The target is a bacterial YbjN domain-containing protein.

Target sequence: MLTFQRRVLIIVMNRFSRGESLMRGGKTLLGLFEDFLREQNWEWERVEGHNALRFAFKGDNGSWLCFVAAREEENQIVFYSVLEENVPEHKRIAMAELLTRANYGLVFGNFEMDFEDGELRFKTSLDGGDGEISPESIKPLLFGNILVMDKYLPGVHSLLHTDIAPKDALKLVETDENNEY

Starting minibinder: MKILRDILEVLQEGISPEAMDLLYEIVSFYQQQFNKGKADKKIIRKIVQLVRDGDLDEAQKLLDKNR

A model of the two together, with the target as the first chain:
């Protein structure tokens, strides 16, 4: 029987190809990301059977698992911050409203939720097209993800654990800034 | 006290690439310290405020001193 985190990982990885790596100055996209994590002195694990990494992040508002999946032949890399608990079925419609409202206005990345199992995640991604993805692109892909995930966690948690309405859950996140007008 | 929230706010104010890179280093440092149970939030807030004030050389020095 798979745990929630392992089941989520299997679904994500099955959507990405298992292509062999192409030489790009001797470094794969996944290797580029590993080099960055090594420079940060962060620990990570390769995901067996997949071209992917996982590691934990501890923010101010909670902890969660991060996943990096690389599609080497397509020149694409995706970063996920995954909520540690599933959204229960009876909360999914309200959560979809919260996530849609949170997404509106984000320049980079978006929240996603699987309606079948309640997995919630924040996704950032990079498509290099015909060009070369530089090491400098790793920073906004990672930091632009984890910082936004941490910001919205209190709103997500309040909706999960109370009867708060989605708009009010969002206000908890936005009114804490004190930078109005 | 919301250190990561403060960092995100500074990033969203349209700062220089040099300041952005320094804020990313601060997030990484904060994560390293947090994982070790050693996070000194007072010093990290001071470094973030130096970046906000545009004192990037001093922010870098203080960060390096505390690595």
């Amino acid at each position: 029987m798979l745990t929630f985190q392992r089941r989520v990982l299997i679904i994500v990885m099955n959507r990405f190809s298992r292509g062999e790596s192409l030489m790009r100055g001797g470094k794969t996209l996944l290797g580029l990301f590993e080099d960055f994590l090594r420079e940060q002195n962060w620990e990570w694990e390769r995901v067996e059977g997949h071209n992917a990494l996982r590691f934990a992040f501890k923010g101010d508002n909670g902890s969660w698992l991060c996943f990096v999946a690389a599609r080497e032949e397509e020149n694409q890399i995706v970063f996920y911050s995954v909520l540690e608990e599933n959204v229960p079925e009876h909360k999914r419609i309200a959560m979809a409203e919260l996530l849609t409202r949170a997404n509106y206005g984000l320049v980079f990345g978006n929240f996603e939720m699987d309606f079948e199992d309640g997995e919630l995640r924040f996704k950032t991604s990079l498509d290099g097209g015909d060009g070369e993805i530089s090491p400098e692109s790793i920073k906004p892909l990672l930091f632009g993800n984890i910082l936004v995930m941490d910001k919205y966690l209190p709103g997500v948690h309040s909706l999960l654990h109370t009867d708060i309405a989605p708009k009010d859950a969002l206000k908890l996140v936005e009114t804490d800034e004190n930078n109005e007008y | 006290m919301k250190i990561l929230r403060d960092i995100l706010e500074v990033l969203q104010e349209g700062i220089s690439p040099e300041a952005m890179d320094l804020l990313y280093e601060i997030v990484s440092f904060y994560q390293q310290q947090f994982n070790k149970g050693k996070a000194d939030k007072k010093i990290i807030r001071k470094i973030v405020q130096l970046v906000r004030d545009g004192d990037l050389d001093e922010a870098q020095k203080l960060l390096d001193k505390n690595r």

All structures and outcomes described here are predicted by computation, and none has been checked in an experiment.

## Trial 1: position 21

Asp21→Ser, in the binder's second helix, scores below the starting design, which remains the template. Aspartate forms a salt bridge with target Lys139, although it lies near the like-charged target Glu136. Serine only grazes the lysine, so losing the bridge seems to cost more than relieving the repulsion gains.

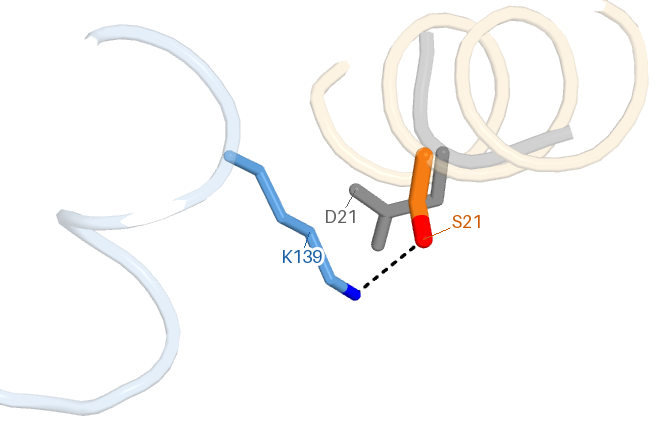
Asp21→Ser beside target Lys139, with the old side chain gray, the new one orange and the target residue blue. In every panel, a dashed line is a polar contact in that particular model; the description keeps to bonds found in a majority of the models.

## Trial 2: position 11

Leu11→Thr, in the first helix, scores about level with the template and is not kept. Leucine's marginal contact with target Leu147 disappears, but binder Ile7 now rests against that residue, perhaps compensating. Binder Ser28 also loses its packing against target Gln40 and its hydrogen bond to target Trp42.

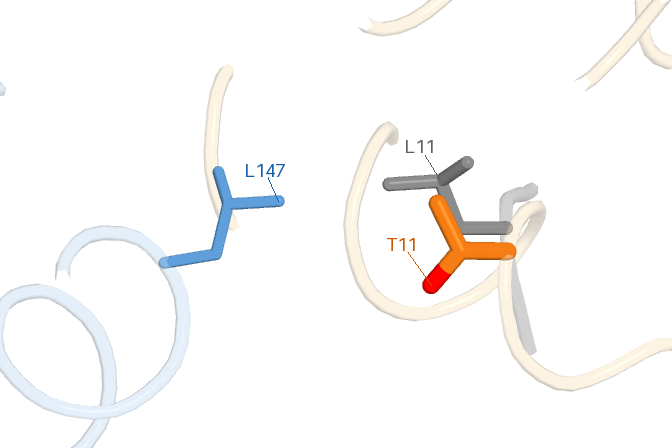
Leu11→Thr with target Leu147.

## Trial 3: positions 5, 8 and 11

Arg5→Lys + Leu8→Ala + Leu11→Glu, all in the first helix, gives a far poorer predicted binder that cannot be placed reliably on the target. In the template, Arg5 lies against target Lys151 and hydrogen-bonds to the backbone of target Val173, while Leu8 covers target Leu147, Val148 and Lys151. Shrinking Leu8 while adding a charge nearby probably suits this largely nonpolar patch badly, though the mutations' effects cannot be separated.

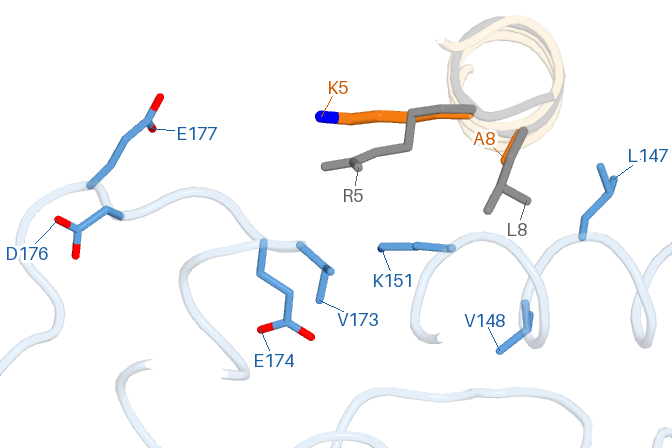
Arg5→Lys and Leu8→Ala with target Leu147, Val148, Lys151 and Val173.

## Trial 4: position 3

With Ile3→Arg, at the start of the first helix, predicted affinity falls sharply and the binding mode becomes uncertain. Isoleucine makes a backbone hydrogen bond to target Asp60. Arginine could in principle do the same, so the contacts do not explain the loss.

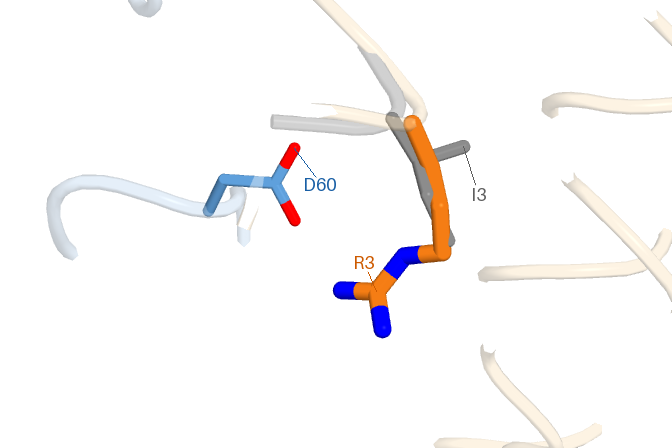
Ile3→Arg, overlaid on the template's pose, with target Asp60.

## Trial 5: positions 9, 27 and 31

Glu9→Gln + Val27→Ser + Gln31→Glu scores far below the template and yields no dependable complex. Binder Glu9 is peripheral, but in the second helix Val27 meets target Phe143, and Gln31 lies against target Trp42 and Phe57 while hydrogen-bonding to the backbone of target Lys58. A hydroxyl and a negative charge are plausibly poor partners for this aromatic surface.

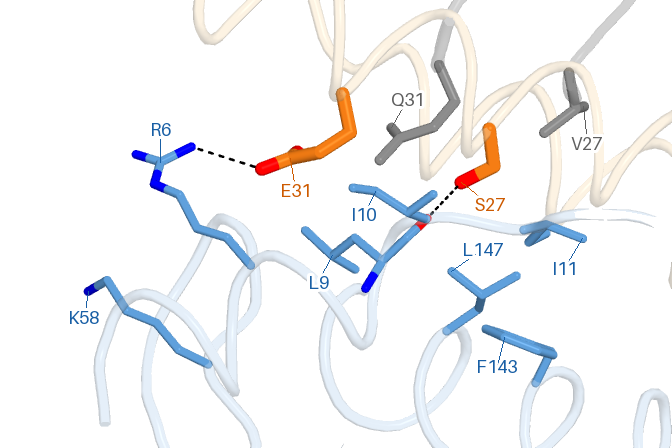
Gln31→Glu and Val27→Ser with target residues including Lys58, Phe143 and Leu147.

## Trial 6: positions 4, 5 and 27

After Leu4→Arg + Arg5→Gln + Val27→Tyr, the modelled interface deteriorates badly, leaving the new contacts uncertain. The template's Leu4 nestles among target Phe57, Gly59, Asp60, Leu147 and Asp150. Arginine may be too long and polar for that pocket, but tyrosine crowding target Phe143, or the loss of binder Arg5's contacts, could also contribute.

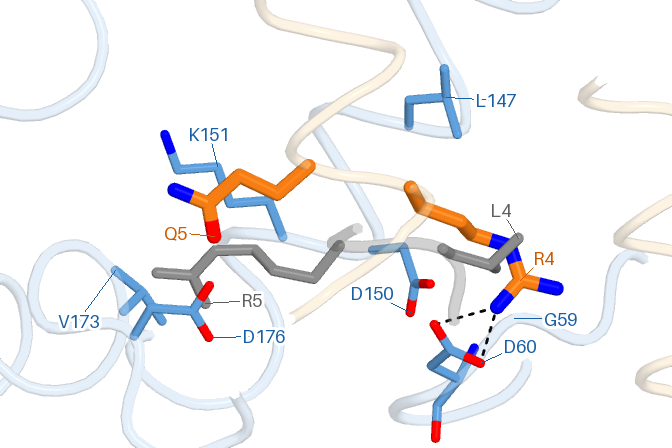
Leu4→Arg and Arg5→Gln with target Asp60, Leu147, Asp150, Lys151 and Val173.

## Trial 7: position 11

Leu11→Phe makes a much poorer predicted binder, with no trustworthy placement. Leucine only brushes target Leu147, and the smaller threonine is tolerated here. The likely difficulty is therefore the ring's bulk, either at the interface or within the binder's own fold.

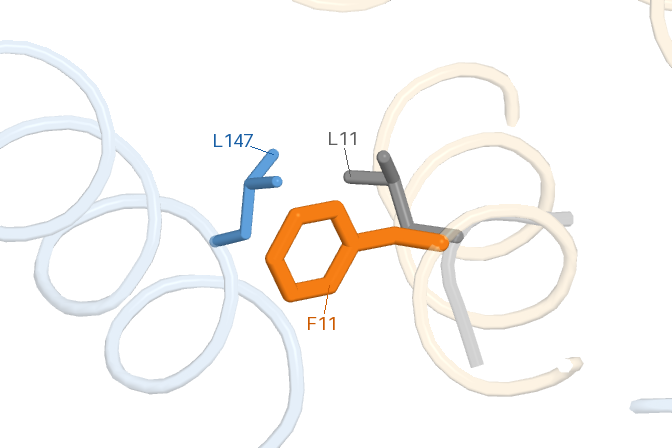
Leu11→Phe with target Leu147.

## Trial 8: positions 4, 8 and 34

Leu4→Tyr + Leu8→Phe + Phe34→Glu scores far below the template. The new rings keep most of the leucines' partners, and Glu34 forms a salt bridge with target Lys58 in place of phenylalanine's packing. However, Tyr4 lacks the contact with target Asp150, binder Arg5 leaves target Lys151, and binder Ser28 loses its hydrogen bond to target Trp42. The rings may fit less snugly, or position 34 may need a nonpolar side chain.

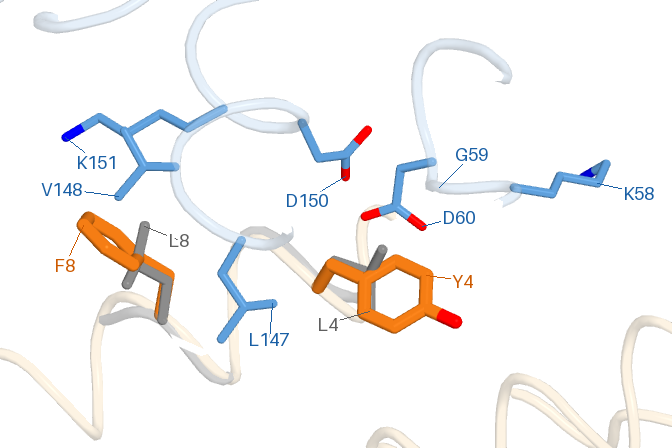
Leu4→Tyr and Leu8→Phe with target Asp60, Leu147, Val148, Asp150 and Lys151.

## Trial 9: position 9

Glu9→Gln alone leaves predicted affinity essentially unchanged and is not adopted. This first-helix glutamate only skims target Asn179, and glutamine finds no lasting partner. The large loss in trial 5 therefore probably comes from position 27, position 31 or both.

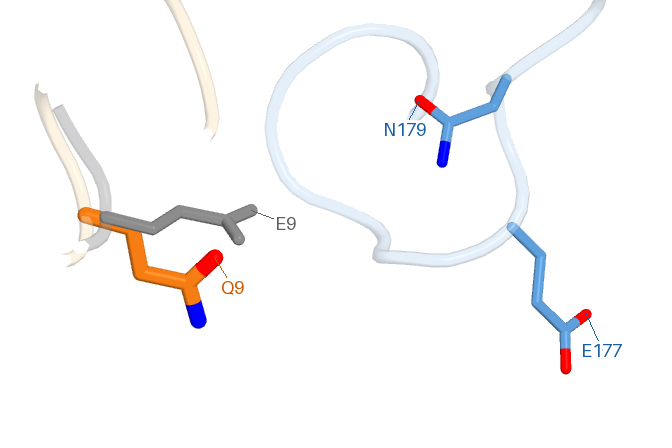
Glu9→Gln with target Glu177 and Asn179.

## Trial 10: positions 4, 9 and 28

With Leu4→Ile + Glu9→Val + Ser28→Leu, predicted affinity falls steeply and no clear binding mode emerges. Leucine's side chain cannot reproduce Ser28's hydrogen bonds to target Gln40 and Trp42. Isoleucine branches closer to the backbone than Leu4 and may fit its pocket less well, while valine is a weak helix former. Any of these could matter.

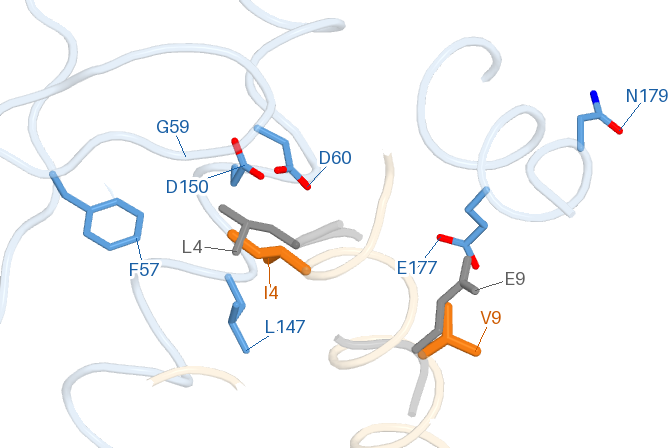
Leu4→Ile and Glu9→Val with target Phe57, Asp60, Leu147 and Asn179.

## Trial 11: position 21

Asp21→Leu is a far poorer predicted binder than the template. Leucine lies against target Lys139 but cannot pair with its charge, and binder Arg5 stops packing against target Lys151. Together with the serine result, this suggests that the salt bridge is what makes aspartate useful here.

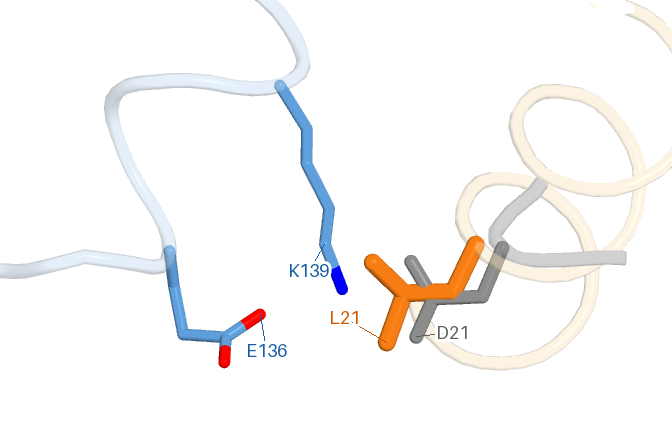
Asp21→Leu with target Glu136 and Lys139.

## Trial 12: position 3

With Ile3→Pro the modelled interface improves, and this variant becomes the template. Position 3 gives up its backbone hydrogen bond to target Asp60 and keeps only a glancing contact. In exchange, binder Lys2 settles against Asp60, and binder Phe34 reaches target Gly59. Proline often suits a helix's first turn, and it may steady this end of the binder in a way that neither isoleucine nor arginine can.

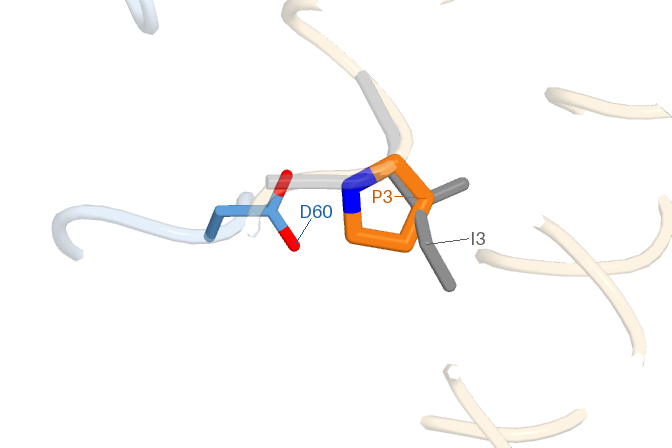
Ile3→Pro with target Asp60.

## Trial 13: positions 2, 4 and 21

Lys2→His + Leu4→Ala + Asp21→Glu scores far below the new template, and its position on the target is unresolved. Lys2, in the binder's opening loop, contacts target Asp60 and hydrogen-bonds to target Asn61, which histidine may not manage. Alanine would leave much of Leu4's pocket empty, a likely cause. Glutamate keeps the charge facing target Lys139 but changes its reach, an effect not isolated here.

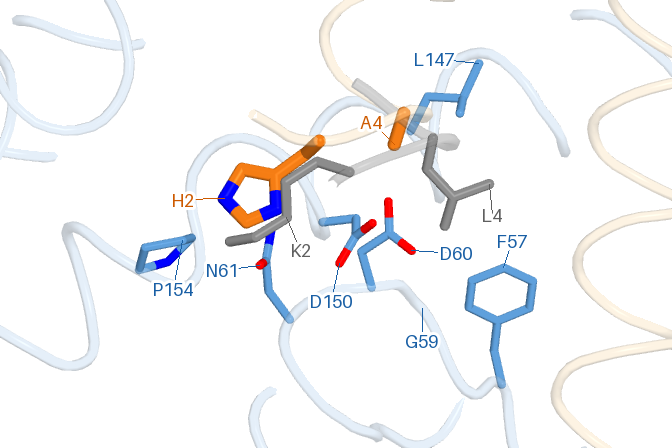
Leu4→Ala and Lys2→His with target Phe57, Asp60, Asn61, Leu147 and Asp150.

## Trial 14: position 55

Asp55→Lys scores about the same as the template and is not carried forward. Neither side chain in this binder loop engages the target consistently, which probably explains why reversing the charge matters so little.

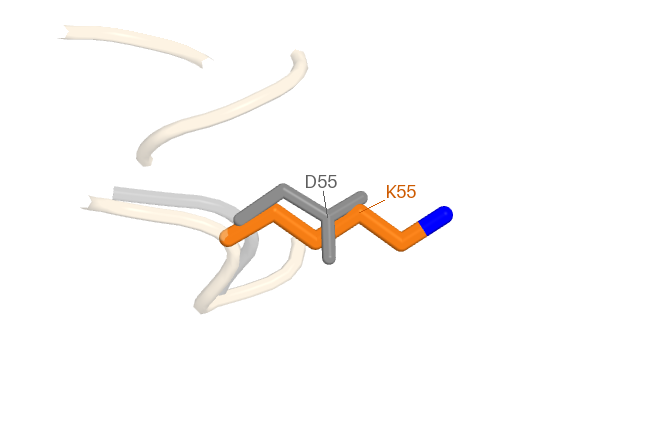
Asp55→Lys, with no target residue near enough to draw.

## Trial 15: position 27

On Val27→Ala, the modelled interface deteriorates greatly. In this template valine spans target Phe143 and Leu147, whereas alanine reaches only Phe143. Binder Leu4 also loses contact with target Asp150. Valine's extra carbons appear to fill an important hydrophobic space, which would also help explain trial 5.

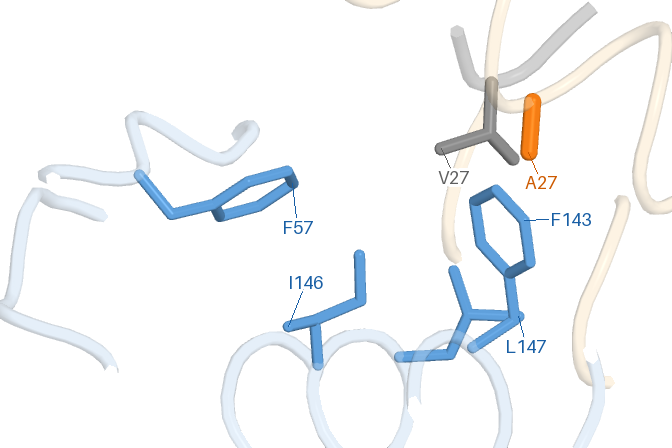
Val27→Ala with target Phe57, Phe143, Ile146 and Leu147.

## Trial 16: positions 31, 32 and 34

Gln31→Ser + Gln32→Asn + Phe34→Leu, all in the second helix, gives a better predicted binder and becomes the template. Ser31 stays against target Phe57 but loses glutamine's contact with target Trp42 and its hydrogen bond to the backbone of target Lys58. Asn32 retains the bond to the backbone of target Gln40 and adds one to Trp42. Leu34 covers target Lys58 and Gly59, as phenylalanine does. The smaller side chains and new bond may seat the helix better, but the gain belongs to the set.

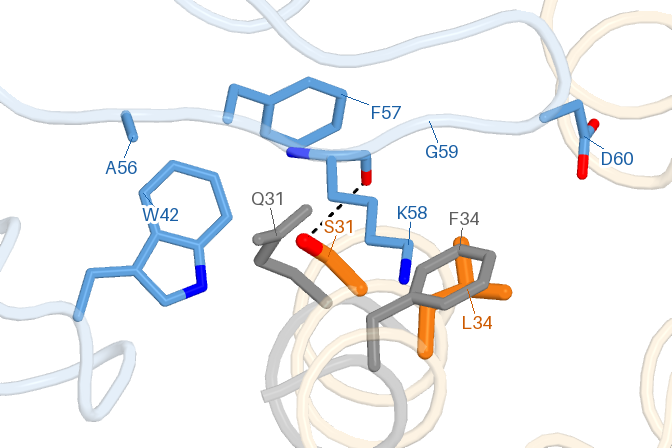
Gln31→Ser and Phe34→Leu with target Trp42, Phe57, Lys58 and Gly59.

## The resulting design and the target's preferences

The best design carries Ile3→Pro + Gln31→Ser + Gln32→Asn + Phe34→Leu. It scores far above the starting design, and its interface is predicted with confidence.

Final sequence: MKPLRDILEVLQEGISPEAMDLLYEIVSFYSNQLNKGKADKKIIRKIVQLVRDGDLDEAQKLLDKNR

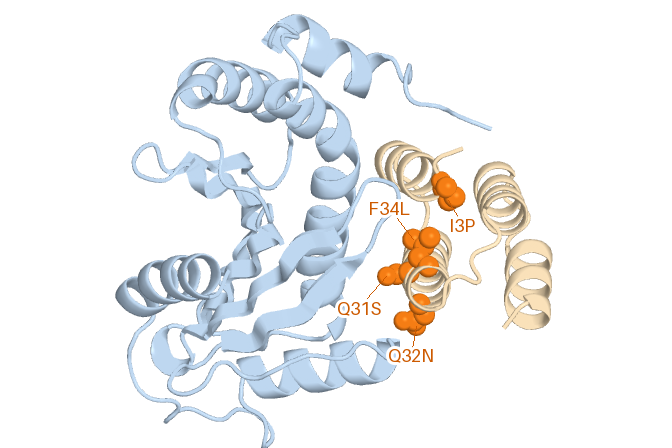
The final complex, with the target pale blue, the binder pale orange and the side chains that differ from the start as orange spheres.

The predictions favor medium-sized aliphatic side chains at the heart of the interface: binder Leu4 between target Phe57, Asp60 and Leu147, Leu8 over target Leu147, Val148 and Lys151, and Val27 across target Phe143 and Leu147. The evidence is most direct for Val27, since the leucines are only ever changed alongside other residues. Proline is the best of the residues tried at position 3.

Around this core, the predictions favor binder Asp21 paired with target Lys139, and small hydrogen-bonding residues at 28 and 32 facing target Gln40 and Trp42. Ser31, Asn32 and the nonpolar Leu34 are best kept together. In the final model, binder Lys2 bonds to target Asn61, and Arg5 forms a salt bridge with target Asp176. Binder Tyr24 lies against target Lys139 and Phe143, and Tyr30 hydrogen-bonds to target Asp60, though neither tyrosine is varied.

Binder positions 9 and 55 tolerate the single mutations tried. The predictions argue against arginine at 3, an aromatic ring at 11, a neutral residue at 21 and a smaller side chain at 27, and more tentatively against replacing Leu4 or Leu8.